# Shaping a minibinder against an NlpE domain

A methionine, with its flexible, sulfur-bearing side chain, sat in a loop of the binding site, amid a surface of acidic and aromatic residues. The target was the copper resistance protein NlpE N-terminal domain-containing protein from Prosthecochloris, and the binder was a helical miniprotein of 73 residues. All structures and binding effects here were computed, not measured, and may be mistaken.

Target sequence: MAKTLAEWAGTYHGILPCADCEGIETIITLNTDGTYSKTMRYLGKKPATFVDEGRFSRSPGTDCIHLSGYDCGPDHYLVGDDKLIQLDMDKQRITGTLAEHYILRKRK

Starting binder: GARAIVRVLRRVIELADDPRQYGLFAEPIIRLMAEQGVTFRELLRAVERDPTLMLVRPLLVRYYRLEERRRAQ

Here is the predicted structure of the unmutated complex.
Amino acid sequence: MAKTLAEWAGTYHGILPCADCEGIETIITLNTDGTYSKTMRYLGKKPATFVDEGRFSRSPGTDCIHLSGYDCGPDHYLVGDDKLIQLDMDKQRITGTLAEHYILRKRK
Amino acid sequence: GARAIVRVLRRVIELADDPRQYGLFAEPIIRLMAEQGVTFRELLRAVERDPTLMLVRPLLVRYYRLEERRRAQ
Repeated sequence: MAKTLAEWAGTYHGILPCADCEGIETIITLNTDGTYSKTMRYLGKKPATFVDEGRFSRSPGTDCIHLSGYDCGPDHYLVGDDKLIQLDMDKQRITGTLAEHYILRKRK
Repeated sequence: GARAIVRVLRRVIELADDPRQYGLFAEPIIRLMAEQGVTFRELLRAVERDPTLMLVRPLLVRYYRLEERRRAQ
């Protein structure tokens, strides 16, 4: 059975690969009321910060969540023990050399 | 313009292990397009002129279709 929203709630942090910058510092907060925020800070010479907000939903019977309202790239994640694992455009796990860079760790 | 975005697309081809991973880099492309006033149609035309970018085309078509659906709402 899928875990409760209380178990998933929290703030998750990672630095994702960036094709035109030094990295994207990404912070995703999942709230117990079913809302999320996603902050992306582009690192490098011309830093920029963007925030997206909306509701997240779970695929029934799974630990896969979808961030509604985010349409700039992959918007599905697996919720694990104190982490979010970003899935690709086809909702599959990322493999190979990039895989470790798409894990966001939960912060206090 | 489109040339700046094409430069980023070449970087994506270098960073990814295979074409299935190109979508992982979509966000900076989309945001740069908005900054530069470049449409997916314009970007698709630029990519079609350059055979070295053929593998990126499916990703761009996917986002072009998503953009069309949003406008129809």

Each mutant was made from, and compared with, the working design, meaning the best binder up to that point. All swaps were in the binder.

## Mutant 1

The swaps were p.Ala2Val, p.Tyr63Phe and p.Tyr64Glu. Of the old residues, only Tyr63, in helix 4, steadily touched the target, hydrogen-bonding to the Gly73 backbone and resting on Met89.

Computed binding went up, and all three swaps were carried forward. Phe63 lay against target Cys72, Gly73 and Met89, while Val2 and Glu64 made no lasting contact. Binder Glu27 gained a hydrogen bond to target Tyr42, which binder Arg31 stopped touching. A nonpolar ring may have suited this patch, though no swap was tested alone here.

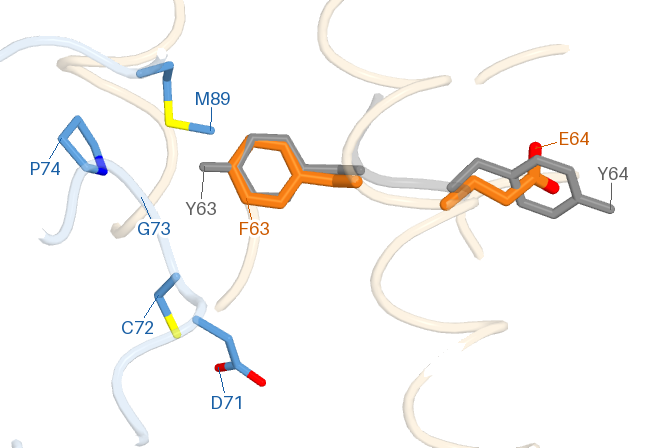
The p.Tyr63Phe and p.Tyr64Glu swaps with target Asp71, Cys72, Gly73, Pro74 and Met89, showing old side chains in gray, new ones in orange and target residues in blue. In every panel, a dashed line is a polar contact in that particular model; a bond that most other predictions lack is treated as absent in the text.

## Mutant 2

This mutant paired p.Arg11Tyr with p.Leu24Tyr. Arg11 in helix 1 had leaned on target Ala19, and Leu24 in helix 2 had nestled among target Asp88, Ile94 and Tyr102.

The pair was predicted to be very damaging, and the binder could not be placed reliably. Tyrosine may have been too large for the leucine's niche, but losing the arginine could also have mattered.

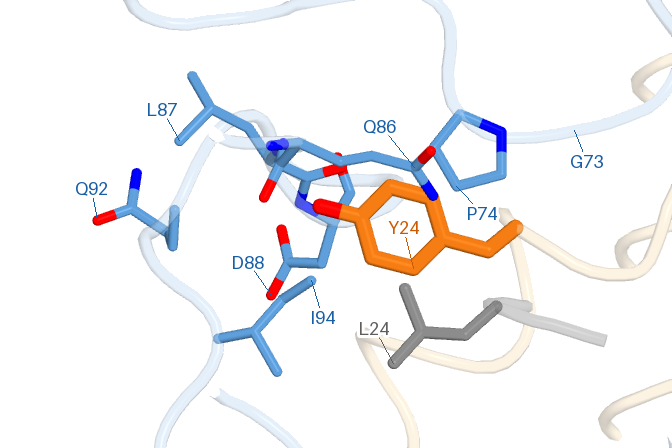
The p.Leu24Tyr swap, overlaid on the earlier pose, near target Gln86, Asp88 and Ile94.

## Mutant 3

The single swap p.Phe25His changed a helix 2 ring that contacted target Pro17 and Leu98.

It was expected to hurt greatly, and no dependable binding mode emerged. Histidine is smaller and more polar than phenylalanine, so it probably made a poor partner for these hydrophobic neighbors.

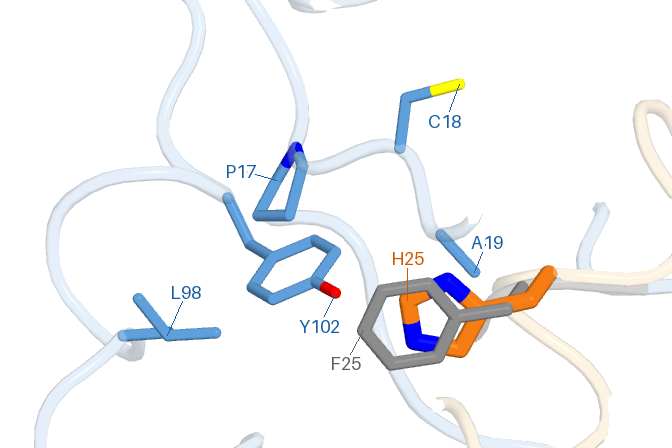
The p.Phe25His swap with target Pro17, Cys18, Ala19, Leu98 and Tyr102.

## Mutant 4

In helix 4, p.Val56Phe enlarged a residue with no steady target contact.

The mutant was predicted to bind more tightly and became the working design. Phe56 did not engage the target either, and binder Glu27 lost its hydrogen bond to target Tyr42. The contacts did not explain the gain.

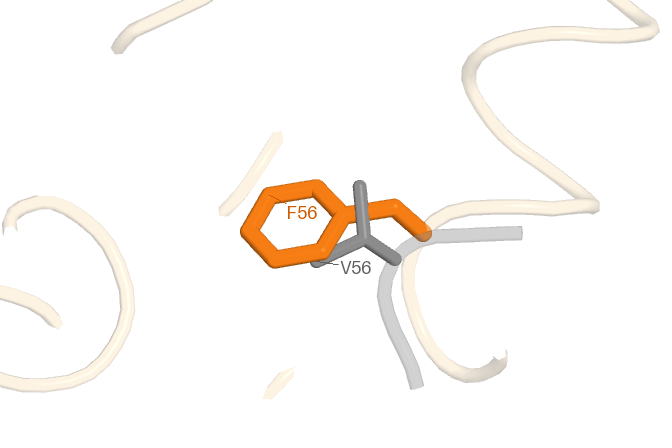
The p.Val56Phe swap, with no target residue close enough to draw.

## Mutant 5

Here p.Val12Leu accompanied p.Arg62Asp. Val12 had only grazed target Ala19. Arg62 had lain along target Met89, hydrogen-bonded to its backbone and formed a salt bridge with target Asp90.

Computed binding fell steeply, leaving the binder's position uncertain. Charge reversal was the likelier cause, since a short acid could not replace the arginine's bonds and would repel Asp90, but the swaps were not separated.

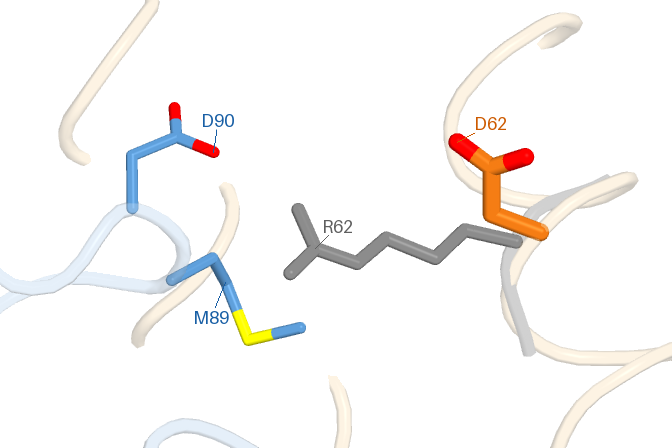
The p.Arg62Asp swap, overlaid on the earlier pose, beside target Met89 and Asp90.

## Mutant 6

The swaps p.Val8Ala and p.Leu59Trp shrank one side chain and enlarged another. Val8 had rested on target Asp20, and Leu59 had just brushed target Met89.

Together they were computed to be favorable, and both joined the working design. Ala8 met target Ala19, and Trp59 settled against Met89. Binder Phe25, Pro28 and Leu32 picked up target Cys18, Ile24 and Asp20, respectively, while binder Leu15 eased off Ala19 and Phe63 left Cys72 and Gly73. The broad indole may have covered the methionine better, or the alanine may have let the binder reseat.

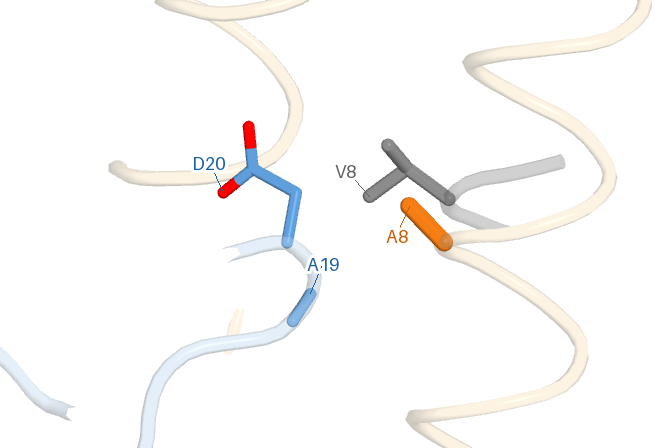
The p.Val8Ala swap beside target Ala19 and Asp20.

## Mutant 7

With p.Arg3Glu, the charge flipped at a helix 1 position that had no regular partner on the target.

The swap was predicted to be tolerated, with no clear gain, and was not kept. Glu3 also stayed clear of the target, which probably made its charge unimportant.

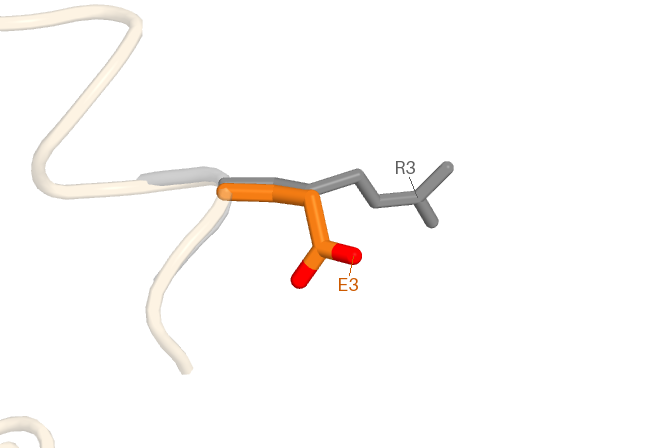
The p.Arg3Glu swap, with no target residue within drawing range.

## Mutant 8

The swap p.Phe63Tyr restored the starting residue at a position where phenylalanine contacted target Met89.

This mutant was predicted to bind far more weakly. Tyr63 held no steady contact, and binder Arg62 no longer lay against Met89. Tyrosine had formed a hydrogen bond here in the starting binder, so its hydroxyl may have fitted poorly only in the changed surroundings, which now included Trp59.

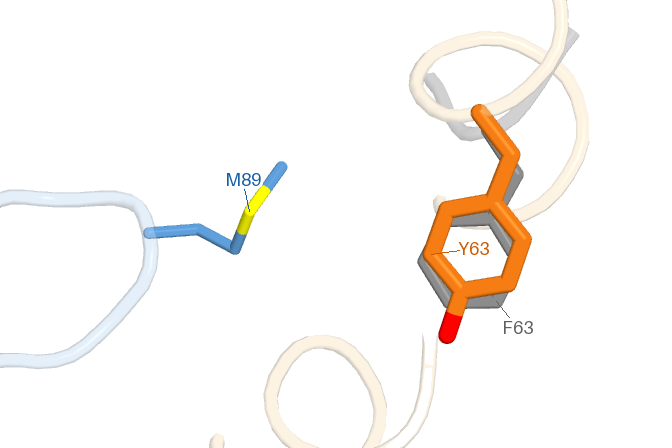
The p.Phe63Tyr swap next to target Met89.

## Mutant 9

In helix 2, p.Glu35Gly removed a side chain that formed a salt bridge with target Lys46 but also sat near the like-charged target Asp20.

Computed binding was essentially unchanged, and the working design kept Glu35. Gly35 made no lasting contact, so the lost attraction and the relieved repulsion may have cancelled.

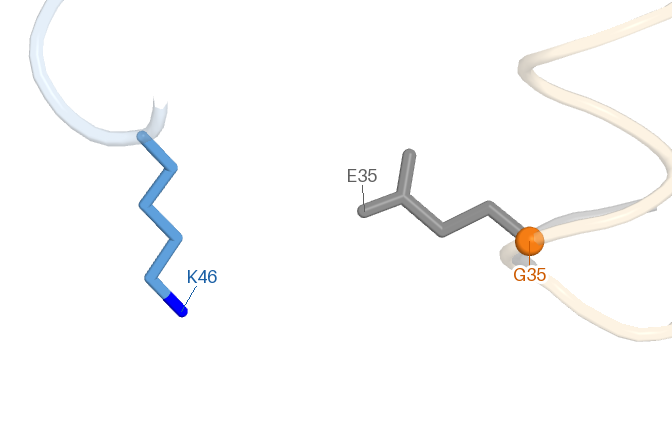
The p.Glu35Gly swap near target Lys46.

## Mutant 10

This mutant combined p.Leu15Phe, p.Asp17Trp and p.Trp59Met. Leu15 had skimmed target Cys18, Thr97 and Leu98. Asp17, in a loop, had hydrogen-bonded to the backbone and side chain of target Thr97, and Trp59 had covered target Met89.

The combination was computed to be strongly unfavorable. The binder shifted, none of the new residues held onto the target, and binder Ala8, Gln21 and Phe25 lost contacts too. Removing a polar anchor and a broad ring at once plausibly loosened the interface, though no one swap could be blamed.

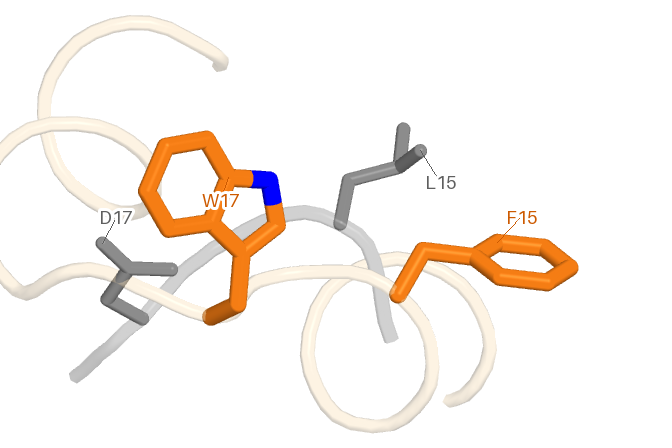
The p.Asp17Trp and p.Leu15Phe swaps, with the old binder overlaid on the new pose and no target residue near enough to draw.

## Mutant 11

The swap p.Gln21Lys altered a helix 2 residue that hydrogen-bonded to the backbone of target Thr95 and touched target Leu98.

Computed binding went down. Lys21 kept both interactions, but binder Asp17 lost its hydrogen bonds to target Thr97, and binder Phe25 came away from Leu98. The longer, charged side chain seemed to do its own job while unsettling its neighbors.

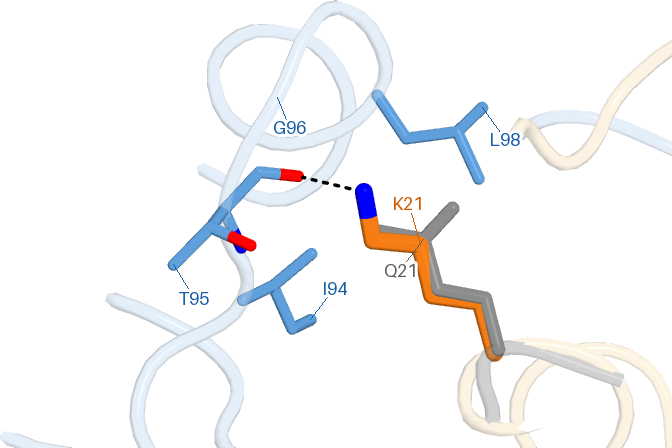
The p.Gln21Lys swap with target Ile94, Thr95, Gly96 and Leu98.

## Mutant 12

Next came p.Ala8Gly, p.Leu15Phe and p.Arg31Met. Ala8 had touched target Ala19, and Leu15 had made only glancing contacts. Arg31 had lain against target Tyr42 and Phe50 while forming a salt bridge with target Asp52.

These swaps were expected to hurt badly, and the modelled complex was unreliable. Methionine could not supply the salt bridge, and glycine tends to destabilize helices. Phe15, shared with mutant 10, was another suspect.

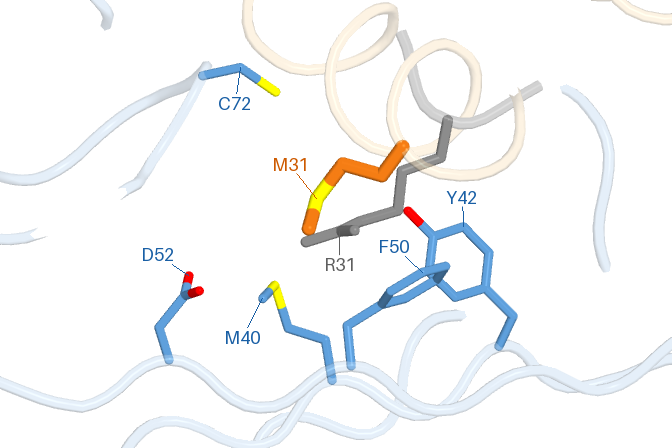
The p.Arg31Met swap with target Met40, Tyr42, Phe50, Asp52 and Cys72.

## Mutant 13

The swaps p.Glu27Phe, p.Ile30Phe and p.Gln73Tyr each introduced a ring. Glu27 had contacted target Met40 and Cys72, sat near the like-charged Asp52, and hydrogen-bonded to Tyr70 and, backbone to backbone, to Cys72. Ile30 had grazed Cys72, and Gln73 had hydrogen-bonded to target Asp71.

The mutant was predicted to bind much more weakly. Phe27 lay against target Cys72, Gly73 and Met89 without the old hydrogen bonds, while Phe30 and Tyr73 found no steady partner. Contacts also rearranged around target Cys18 to Asp20. The added nonpolar surface apparently could not replace the polar bonds.

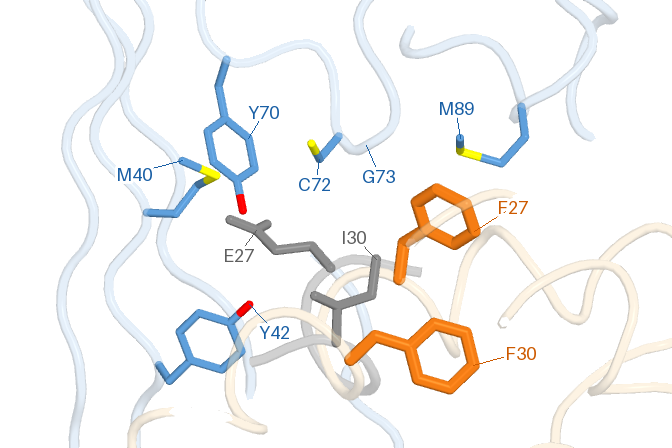
The p.Glu27Phe and p.Ile30Phe swaps with target Met40, Tyr42, Tyr70, Cys72, Gly73 and Met89.

## Mutant 14

Both p.Asp17Glu and p.Phe25Trp kept the chemistry while adding size. Asp17 had bonded to target Thr97, and Phe25 had fitted among target Pro17, Cys18, Ala19 and Leu98.

The pair was predicted to be highly damaging, with no convincing bound arrangement. Either the longer acid missed its hydrogen-bond geometry or the larger ring crowded its site, or perhaps both.

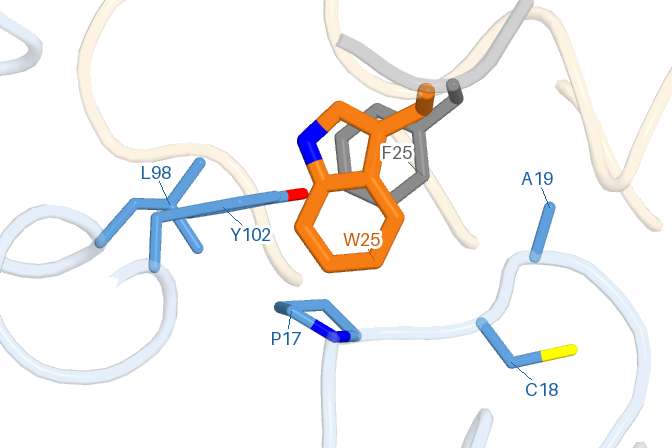
The p.Phe25Trp swap, overlaid on the earlier pose, with target Pro17, Cys18, Ala19, Leu98 and Tyr102.

## Mutant 15

This mutant carried p.Leu24Met, p.Ala26Arg and p.Arg69His. Leu24 had sat among target Asp88, Ile94 and Tyr102. Ala26 had lightly touched target Cys72, Gly73 and Met89, and Arg69 had rested on target Asp71.

Computed binding dropped sharply, and the binder's placement was doubtful. An arginine may have lacked room where alanine fitted, although either other swap could have contributed.

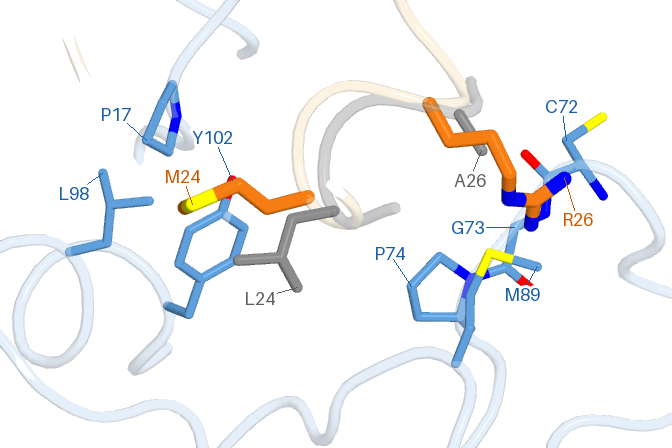
The p.Leu24Met and p.Ala26Arg swaps, overlaid on the earlier pose, near target Cys72, Gly73, Met89 and Tyr102.

## Mutant 16

The lone swap p.Glu27Met replaced the acid that touched target Met40, lay near Asp52 and hydrogen-bonded with Tyr70 and Cys72.

It was computed to be unfavorable. Met27 touched only target Asp71. Binder Glu67 reached target Cys72, but binder Arg31 lost its salt bridge with Asp52, and binder Leu66 left Met89. As in mutant 13, the glutamate's hydrogen bonding seemed worth more than relief from a nearby like charge.

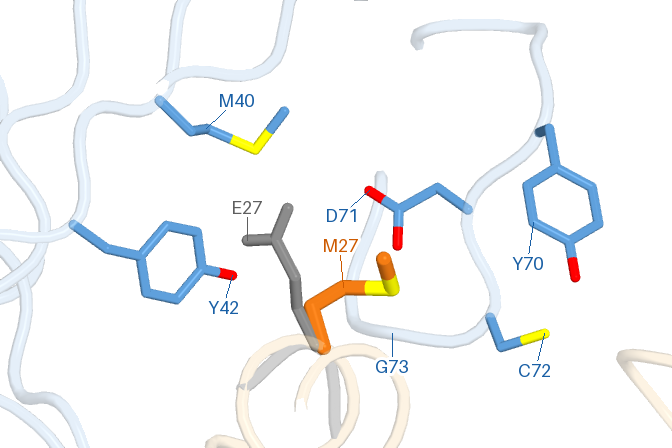
The p.Glu27Met swap with target Met40, Tyr42, Tyr70, Asp71, Cys72 and Gly73.

## The resulting design

The best design was mutant 6, which carried p.Ala2Val, p.Val8Ala, p.Val56Phe, p.Leu59Trp, p.Tyr63Phe and p.Tyr64Glu. It was predicted to bind far more tightly than the starting binder, with a confidently modelled interface.

Final binder: GVRAIVRALRRVIELADDPRQYGLFAEPIIRLMAEQGVTFRELLRAVERDPTLMLFRPWLVRFERLEERRRAQ

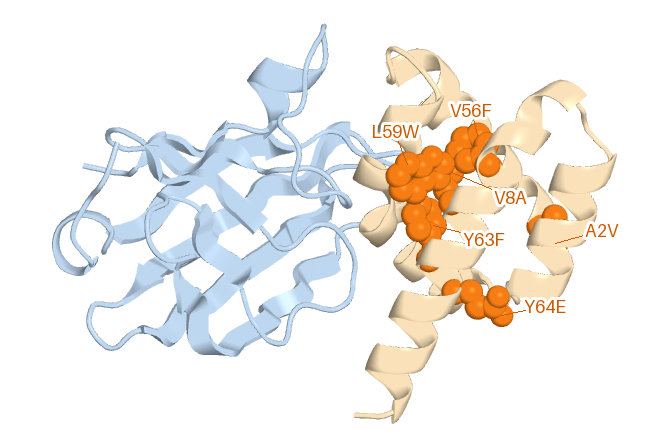
The whole final complex, with the target pale blue, the binder pale orange and side chains that differ from the start as orange spheres.

## What the predictions favored

Target Met89 was best served by nonpolar cover from binder Trp59, Phe63 and Leu66, with Arg62 alongside reaching target Asp90. On helix 2, the predictions favored phenylalanine at 25, against target Pro17 and Leu98, and leucine at 24, against target Ile94 and Tyr102. Small residues at binder positions 8 and 26 fitted this arrangement.

The favored polar partners were binder Asp17 for target Thr97, Gln21 for the Thr95 backbone, Glu27 for Tyr70, and Arg31 for Asp52. Binder positions 3 and 35 each tolerated a swap, while phenylalanine at 56 was expected to help without touching the target.

Single swaps argued against lysine at 21, histidine at 25, methionine at 27 and, in this setting, tyrosine at 63. With less certainty, combined swaps argued against extra bulk at 15, 17 and 24 to 26, and against removing the positive charge at 31 or 62.